# Substitutions in a helical minibinder against a bacterial TPP-binding domain

A protein surface that mixes hydrocarbon with charge poses a double problem: a binder must cover the nonpolar parts without stripping water from polar groups and leaving them unpaired. The site studied here, on a bacterial thiamine pyrophosphate (TPP) enzyme N-terminal TPP-binding domain-containing protein, set leucines, alanines and glycines among charged and polar side chains.

Target sequence: MAICPHKMFTSEEIVQTFNGLGLTHVVWIPDTTLGQWDEALRAAEGLQLVQVCREGEAWALAAGLYLGGARPMVCIQCTGLFESGDALRNVAHDYQVPVFSLIGYRSYLNASSLPGDTCLKFTEPVVEAWGLDTVFIDGPDKKPLLASHYRACQEKQIPGIALMAEGAA

Starting 71-residue minibinder: SSEEERRMLKLRVRQVKRRLSILLNVKAELERTGNASQETIDIVSKGIRKSERELAEVRAALAAVGGSEDD

Here is the predicted structure of the unmutated complex.
């Protein structure tokens, strides 16, 4: 197959999940894997897709949307988490805005064929260092954790991460 | 106590000012880039107006208990 759907959530599944959570906005930087959802997210009723240029901008924008009364989801790759440092520190820790992100863990599903891959090396330590409530969706049996973790974090009014296993780009 | 109430209201003023700053910066970025619908910009604008009202209210409450955010 020349083009495959996203390995963890199909476009239909992610739209259904986001609609079921009452999300109003997806704030994102699409890449080869997350970009597979682009057409479906743009077509989704009730959901506005907002693309940013840098991942720090995604956190700040989502914070403003949340404070304005929207229900945003940040969708970025783990490399974007590596670049989000100061914005994430400000939004999540200093200002305590309960922004939630779905983060693609690039390379995870191909780990055995990618020794030394820096996404594999740094993603989990970086996630741990930020100290946000995180669930790891490392297989199909854990897909329901996206919705349940989002709901739990929103009930507690804390920021959260769903880390989602992906293959290499 | 009145002193504790003044301290809590000063903290609240700082929190609302930070919230307003986030909203203003986001609105400016959305307008600059054109990356979002007018509906999205309107959501952020509504948040700004709400925060401005809350700031005025908290400032008035702080003044009513003898406090000032500037001292």
């Amino acid at each position: 197959m020349a083009i495959c759907p996203h390995k963890m959530f199909t476009s239909e599944e992610i739209v259904q999940t986001f609609n079921g959570l009452g999300l109003t906005h997806v704030v994102w930087i699409p890449d080869t894997t997350l970009g597979q959802w682009d057409e479906a997210l743009r077509a989704a009723e009730g959901l506005q897709l907002v693309q940013v240029c840098r991942e720090g901008e995604a956190w700040a924008l989502a914070a403003g949307l949340y404070l304005g009364g929207a229900r945003p989801m940040v969708c970025i790759q783990c490399t974007g988490l590596f670049e989000s440092g100061d914005a994430l520190r400000n939004v999540a820790h200093d200002y305590q805005v309960p922004v939630f992100s779905l983060i693609g863990y690039r390379s995870y599903l191909n780990a055995s064929s990618l020794p030394g891959d820096t996404c594999l090396k740094f993603t989990e330590p970086v996630v741990e260092a930020w100290g946000l409530d995180t669930v790891f969706i490392d297989g199909p049996d854990k897909k329901p954790l996206l919705a349940s973790h989002y709901r739990a974090c929103q009930e507690k009014q804390i920021p959260g991460i769903a880390l989602m296993a992906e293959g290499a780009a | 106590s009145s002193e504790e109430e003044r301290r809590m209201l000063k903290l609240r003023v700082r929190q609302v000012k930070r919230r307003l700053s986030i909203l203003l910066n986001v609105k400016a970025e959305l307008e600059r880039t054109g990356n979002a619908s007018q509906e999205t910009i309107d959501i952020v604008s509504k948040g700004i107006r709400k925060s401005e009202r809350e700031l005025a209210e908290v400032r008035a409450a702080l003044a009513a208990v003898g406090g000032s955010e500037d001292d």

All structures and binding effects came from computation, not measurement. Each round modified the working design, the best one up to that point, and was compared with it. All substitutions were in the binder.

## Round 1: E54K

Binder E54, in helix 2, had no steady contact with the target. The E54K mutation was predicted to spare affinity. The lysine found no partner either, which probably explained the tolerance, and it was not retained.

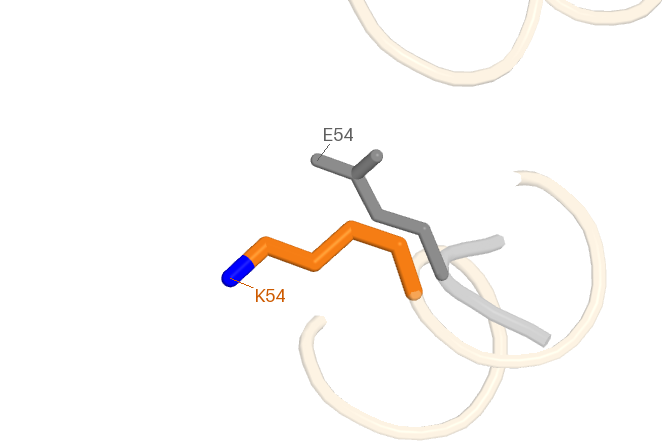
E54K, with the old side chain gray and the new one orange; target residues, blue in the close-ups, are too distant to appear here. In every panel, a dashed line is a polar contact in that particular model; a bond that most other predictions lack is treated as absent in the text.

## Round 2: R19Q/L23K/E29D

In helix 1, R19 lay against target L67, L23 covered target G64 and L67, and E29 sat near the like charge of target E57. The R19Q/L23K/E29D substitutions sharply reduced predicted affinity and were discarded. No reliable binding arrangement emerged. Placing lysine on a nonpolar patch may have contributed, but the changes were not separated.

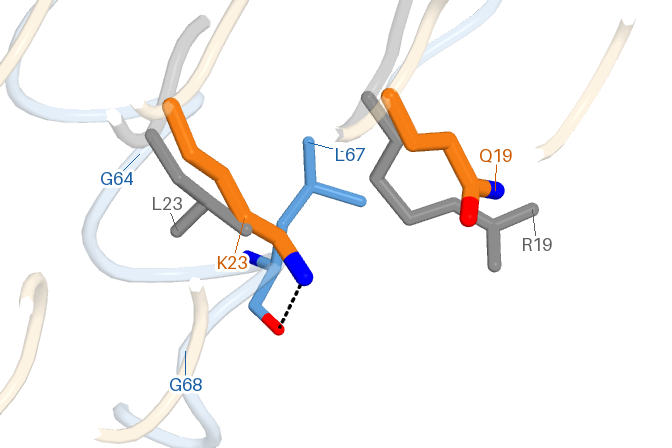
L23K and R19Q beside target G64, L67 and G68.

## Round 3: E69D

E69, in the binder's terminal loop, made no lasting target contact. With E69D, the complex was expected to be about as stable as before. Aspartate also stayed free of the target, although binder I43 gained contact with target A70. The working design was unchanged.

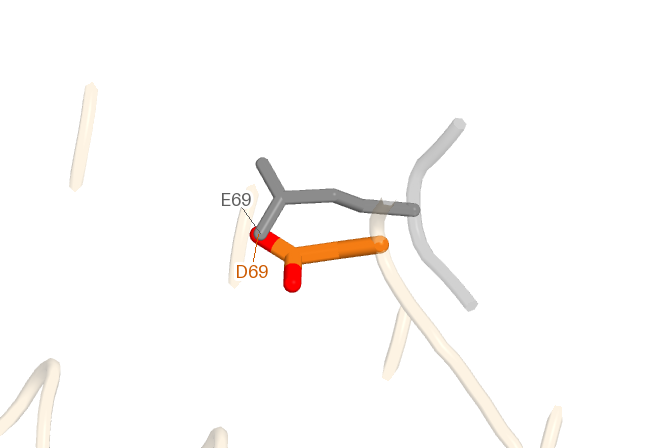
E69D, with no target residue near enough to be drawn.

## Round 4: L30M/A36G/S37E

Helix 1 residue L30 rested on target L61. In the following loop, A36 had no steady partner and S37 hydrogen-bonded to target Q48. L30M/A36G/S37E seemed to diminish affinity in the model and was dropped. Methionine still reached target L61, but E37 only grazed target Q48, making the lost hydrogen bond one plausible cause.

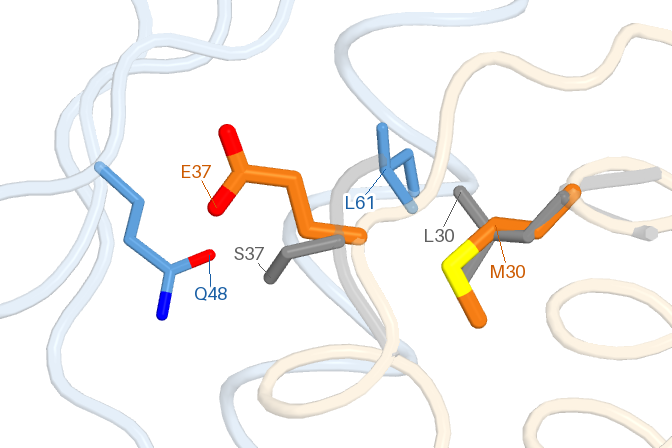
L30M and S37E with target L61 and Q48.

## Round 5: I22K

I22, in helix 1, packed against target A63, L67 and Y95. In the I22K variant, predicted binding was far stronger than in the working design, which it replaced.

The lysine itself only brushed target A60 and Y95, but its neighbors changed partners. Binder R18 left target Y95 for a salt bridge with target D86, near the like charge of target R89, and binder Q15 met target D94. Binder L23 and V26 lost target L67 and G64, respectively. The gain therefore probably came from a repositioning of the helix.

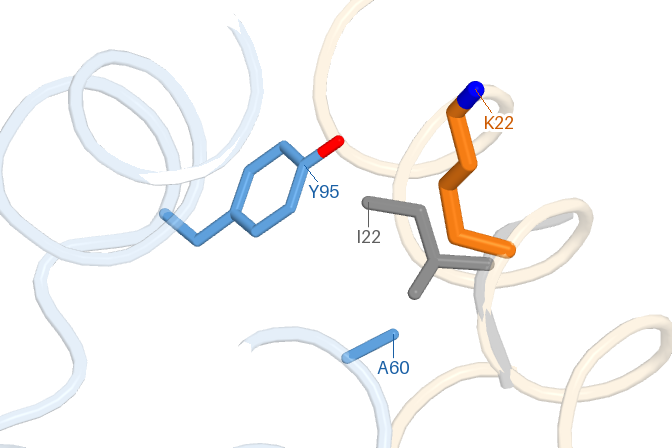
I22K near target A60 and Y95, with the old binder laid onto the new pose.

## Round 6: E54K

Binder E54 still lacked a steady target contact. E54K now yielded a binder predicted to grip the target far less firmly, and it was rejected. The variant could not be placed with confidence. The contacts did not explain why a previously neutral substitution had become costly.

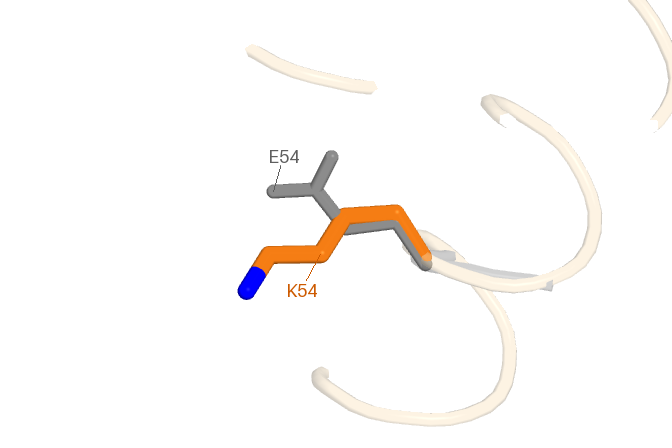
E54K laid onto the earlier design's pose, with no target residue in range.

## Round 7: R18K/I43F/K46N

Binder R18 paired with target D86, close to target R89. In helix 2, I43 touched target L65, G68 and A70, and K46 touched target G68. The R18K/I43F/K46N mutations severely compromised computed affinity and were not kept. No dependable pose was found. A disturbed salt bridge or crowding by phenylalanine were possible causes, neither tested alone.

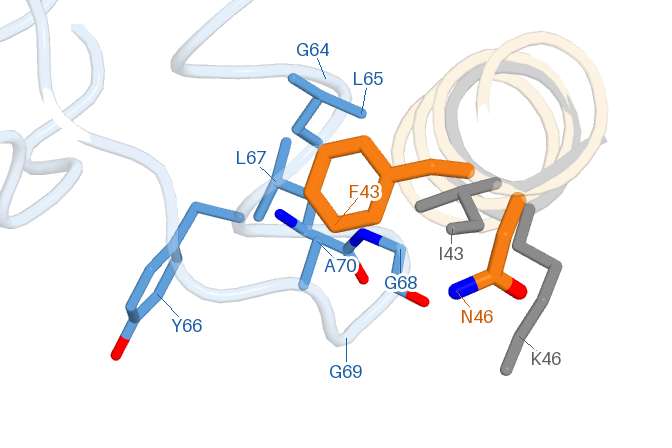
I43F and K46N laid onto the earlier design's pose, beside target G64 through A70.

## Round 8: V26L

V26, in helix 1, contacted target E57, A60 and L61. The V26L substitution was roughly neutral with respect to predicted affinity. Leucine held only target A60 and L61, while binder L30 lost that same L61, suggesting that the extra bulk merely redistributed packing. Valine stayed.

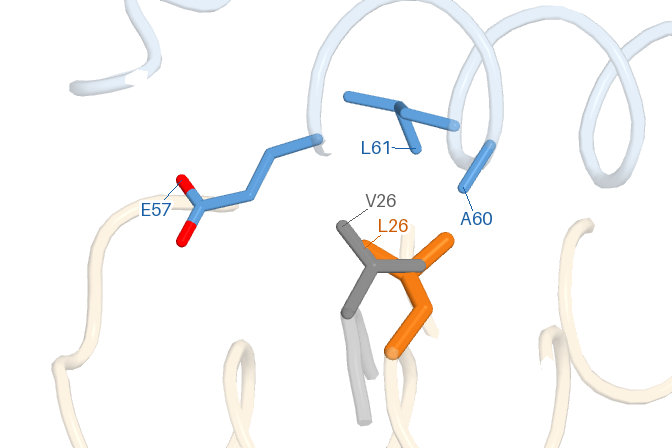
V26L with target E57, A60 and L61.

## Round 9: R19L

Binder R19 lay against target L67 and Y95, with a backbone hydrogen bond to the latter. Once the binder acquired R19L, the modelled complex was more stable, and the substitution was carried forward.

Leucine kept the packing against target Y95, and its backbone bonded to target N90. Binder R12 and V16 also reached the tyrosine, and K22 formed a salt bridge with target D86, although L23 lost target G64. A compact nonpolar side chain may have let the helix seat better.

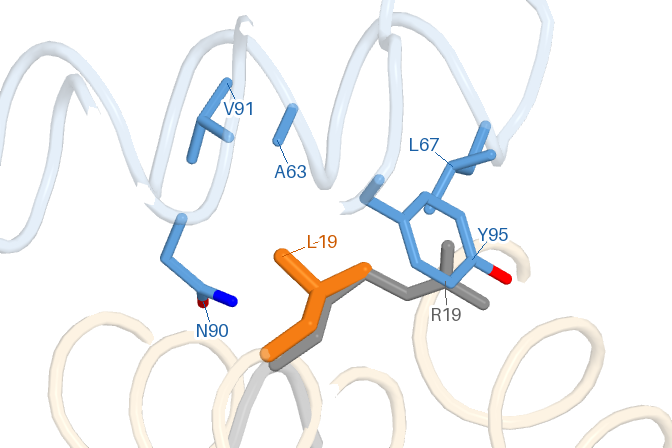
R19L among target A63, L67, N90, V91 and Y95.

## Round 10: L19W

Binder L19 touched target Y95 and bonded through its backbone to target N90. L19W appeared to diminish computed affinity, so leucine remained. Tryptophan spread over target A60, A63, G64, L67, V91 and Y95, and binder S51 gained a hydrogen bond to that tyrosine. However, the bond to target N90 disappeared and binder V26 left target A60. The large ring probably won its contacts at the expense of the helix's fit.

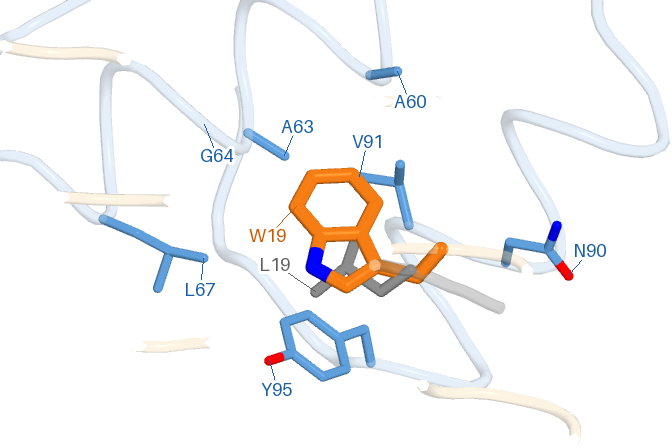
L19W with target A60, A63, G64, L67, N90, V91 and Y95.

## Round 11: K22R

Binder K22 formed a salt bridge with target D86 and leaned on target A87. In the K22R variant, binding was predicted to be about as strong as before. Arginine preserved both interactions and added a hydrogen bond to target N90, suggesting that the shared positive charge mattered more than the extra bond. Lysine was kept.

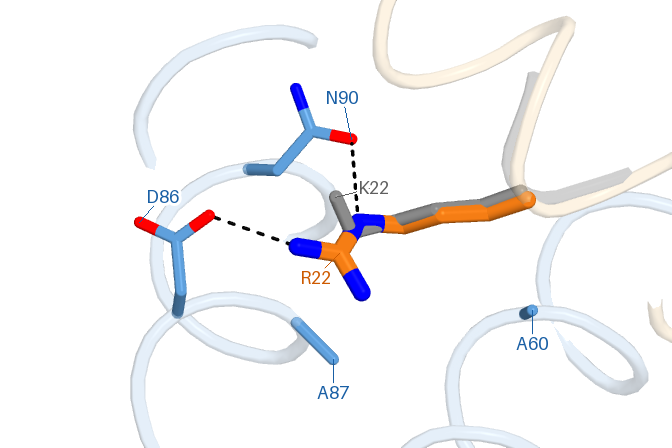
K22R with target A60, D86, A87 and N90.

## Round 12: R12E/L23Q/K50E

In helix 1, R12 bonded to the backbone of target D94 and touched target Y95, while L23 met target A63. In helix 2, K50 lay on target L67. R12E/L23Q/K50E gave a binder expected to hold the target much less firmly, and it was discarded.

The pose changed: E12 had no steady partner, Q23 packed against target L67 and bonded to its backbone, and E50 skimmed target G68. Either charge reversal or the loss of a nonpolar side chain could have been responsible.

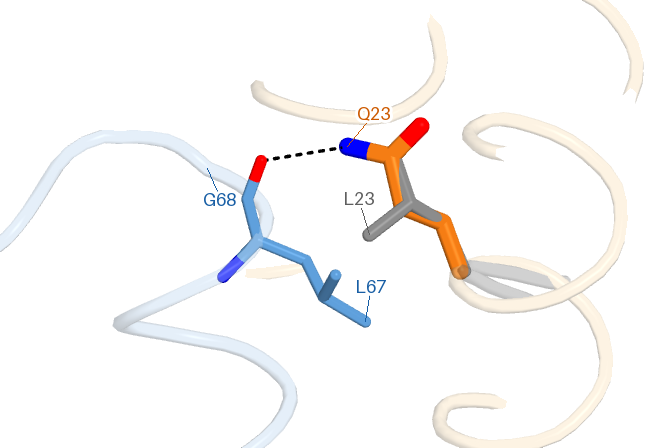
L23Q near target L67 and G68, with the old binder laid onto the new pose.

## Round 13: L30M/T40H/E54K

Binder L30 touched target L61. In helix 2, T40 hydrogen-bonded to target H25 and Q48, and E54 by now packed against and bonded to target Y95. The L30M/T40H/E54K mutations greatly compromised predicted affinity and were rejected.

Methionine kept its contact, but H40 bonded only to target H25, merely resting on target Q48. K54 scarcely reached target Y95, against which binder R12 no longer packed. The lost hydrogen bonds may have contributed.

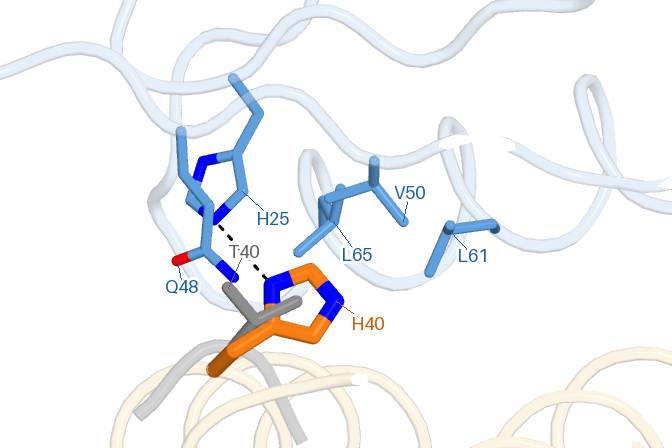
T40H with target H25, Q48, V50, L61 and L65.

## Round 14: G47Y

G47, in helix 2, lightly touched target G64, L67 and G68. The G47Y substitution strongly reduced modelled affinity, and glycine stayed. Tyrosine packed against target G64, L65 and G68, but the binder adopted a different pose. The close approach of the two backbones probably left no room for a ring.

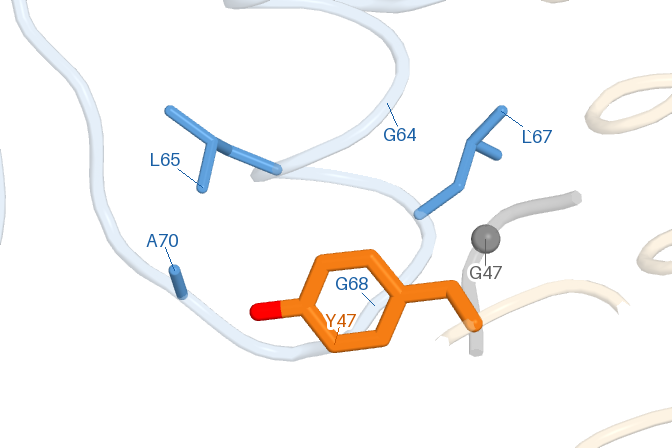
G47Y with target G64, L65, L67, G68 and A70.

## Round 15: V44L

V44, in helix 2, rested on target L65. With V44L, the complex was predicted to remain about as stable. Leucine contacted target L61 and G64 instead, apparently an even exchange of nonpolar packing, and was not adopted in this round.

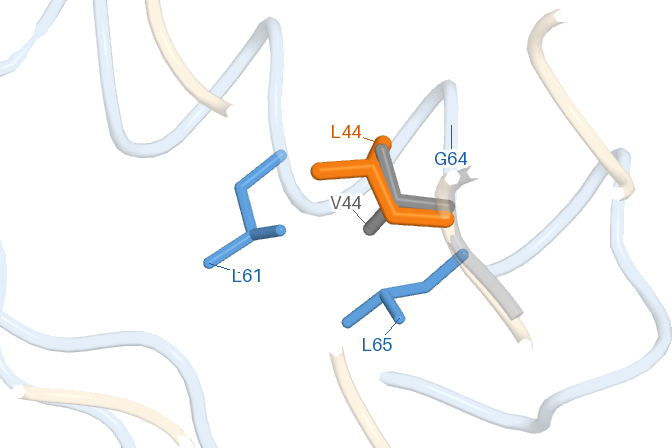
V44L with target L61, G64 and L65.

## Round 16: L23F/L30I/K46E

Binder L23, L30 and K46 touched target A63, L61 and G68, respectively. L23F/L30I/K46E seemed to leave computed affinity intact. Phenylalanine covered target A60, A63, G64 and L67, the other two positions kept their partners, and the hydrogen bond to target N90 passed from binder L19 to K22. The changes may have been individually neutral or mutually offsetting, and none was retained.

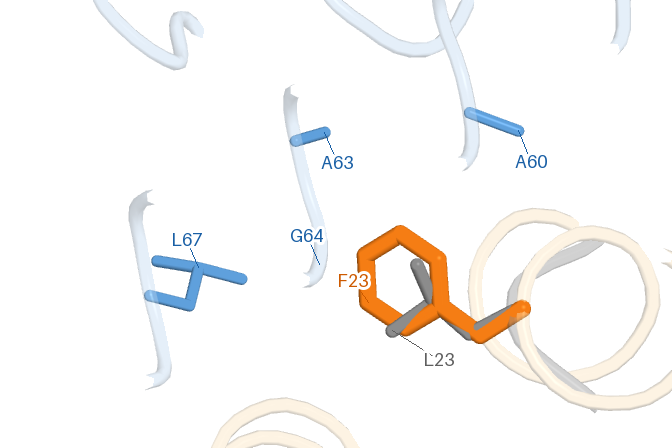
L23F against target A60, A63, G64 and L67.

## Round 17: V44L/S51V/E54K

In helix 2, V44 touched target L65, S51 grazed target Y95, and E54 packed against and hydrogen-bonded to that tyrosine. V44L/S51V/E54K yielded a binder predicted to grip more firmly, which became the working design.

L44 met target L61 and G64, while V51 and K54 both lay against target Y95. Binder L23 moved from target A63 to A60, V26 lost target A60, and R12 lost target Y95. Because V44L alone had been neutral, improved packing around the tyrosine was a plausible explanation, though no single substitution could be credited.

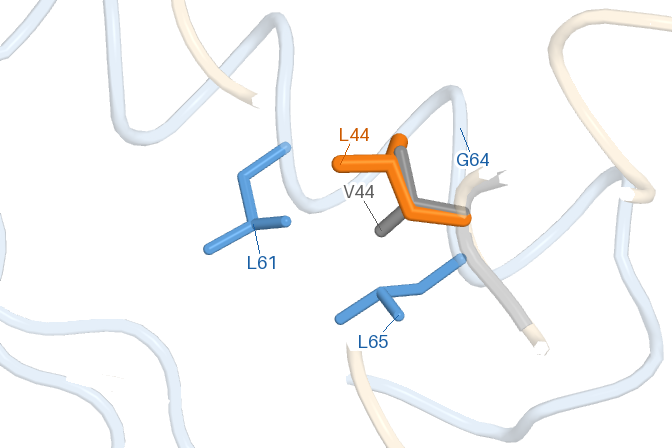
V44L in the triple variant, beside target L61, G64 and L65.

## Round 18: L44Y

Binder L44 contacted target L61 and G64. In the L44Y variant, modelled binding was about as strong as in the working design. Tyrosine added target L65, but binder L30 and K46 lost target L61 and G68, respectively, perhaps cancelling any benefit. Leucine remained.

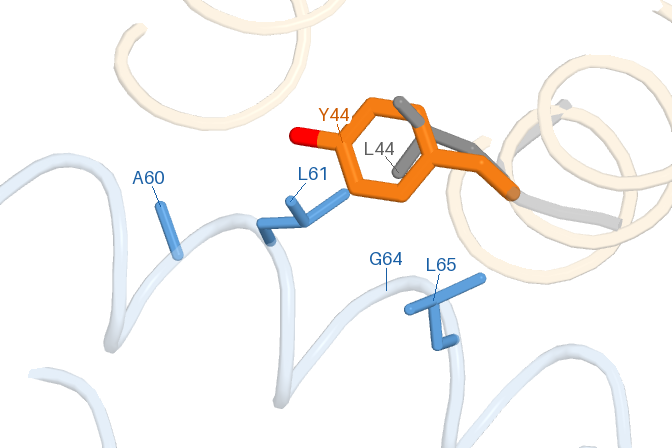
L44Y with target A60, L61, G64 and L65.

## Final design: R19L/I22K/V44L/S51V/E54K

The best design overall came from round 17 and was predicted to bind far better than the starting one, with a confidently modelled interface.

Final sequence: SSEEERRMLKLRVRQVKRLLSKLLNVKAELERTGNASQETIDILSKGIRKVERKLAEVRAALAAVGGSEDD

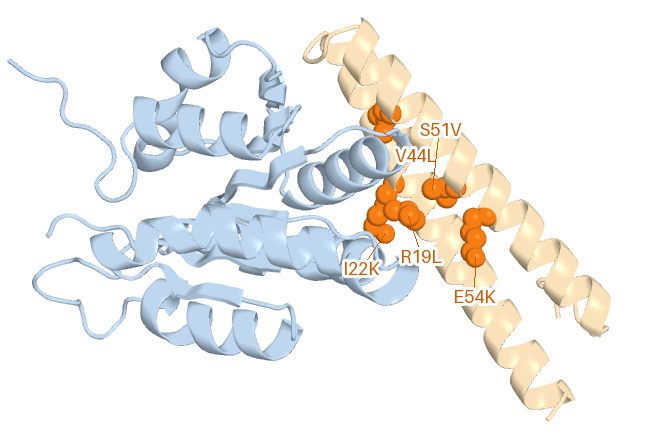
The final complex, with the target pale blue, the binder pale orange and side chains that differ from the start shown as orange spheres.

The predictions favored a nonpolar center flanked by polar anchors. On binder helix 1, they favored lysine or arginine at position 22, joining R18 opposite target D86, and leucine over arginine or tryptophan at position 19. Binder V16, L19, V51 and K54 surrounded target Y95, while nonpolar side chains at binder positions 23, 26, 30, 43 and 44 covered the target helix from A60 to G68. Binder S37, E39 and T40 supplied hydrogen bonds to target Q48, with T40 also bonding to target H25.

The predictions disfavored a bulky ring at binder position 19 or 47. On the weaker evidence of combined substitutions, they also argued against polar residues at 23, acidic residues at 12 and 50, and larger replacements for S37 or T40. Extra contacts alone did not reliably improve predicted binding, and the varied outcomes with E54K suggested judging each substitution anew whenever its surroundings change.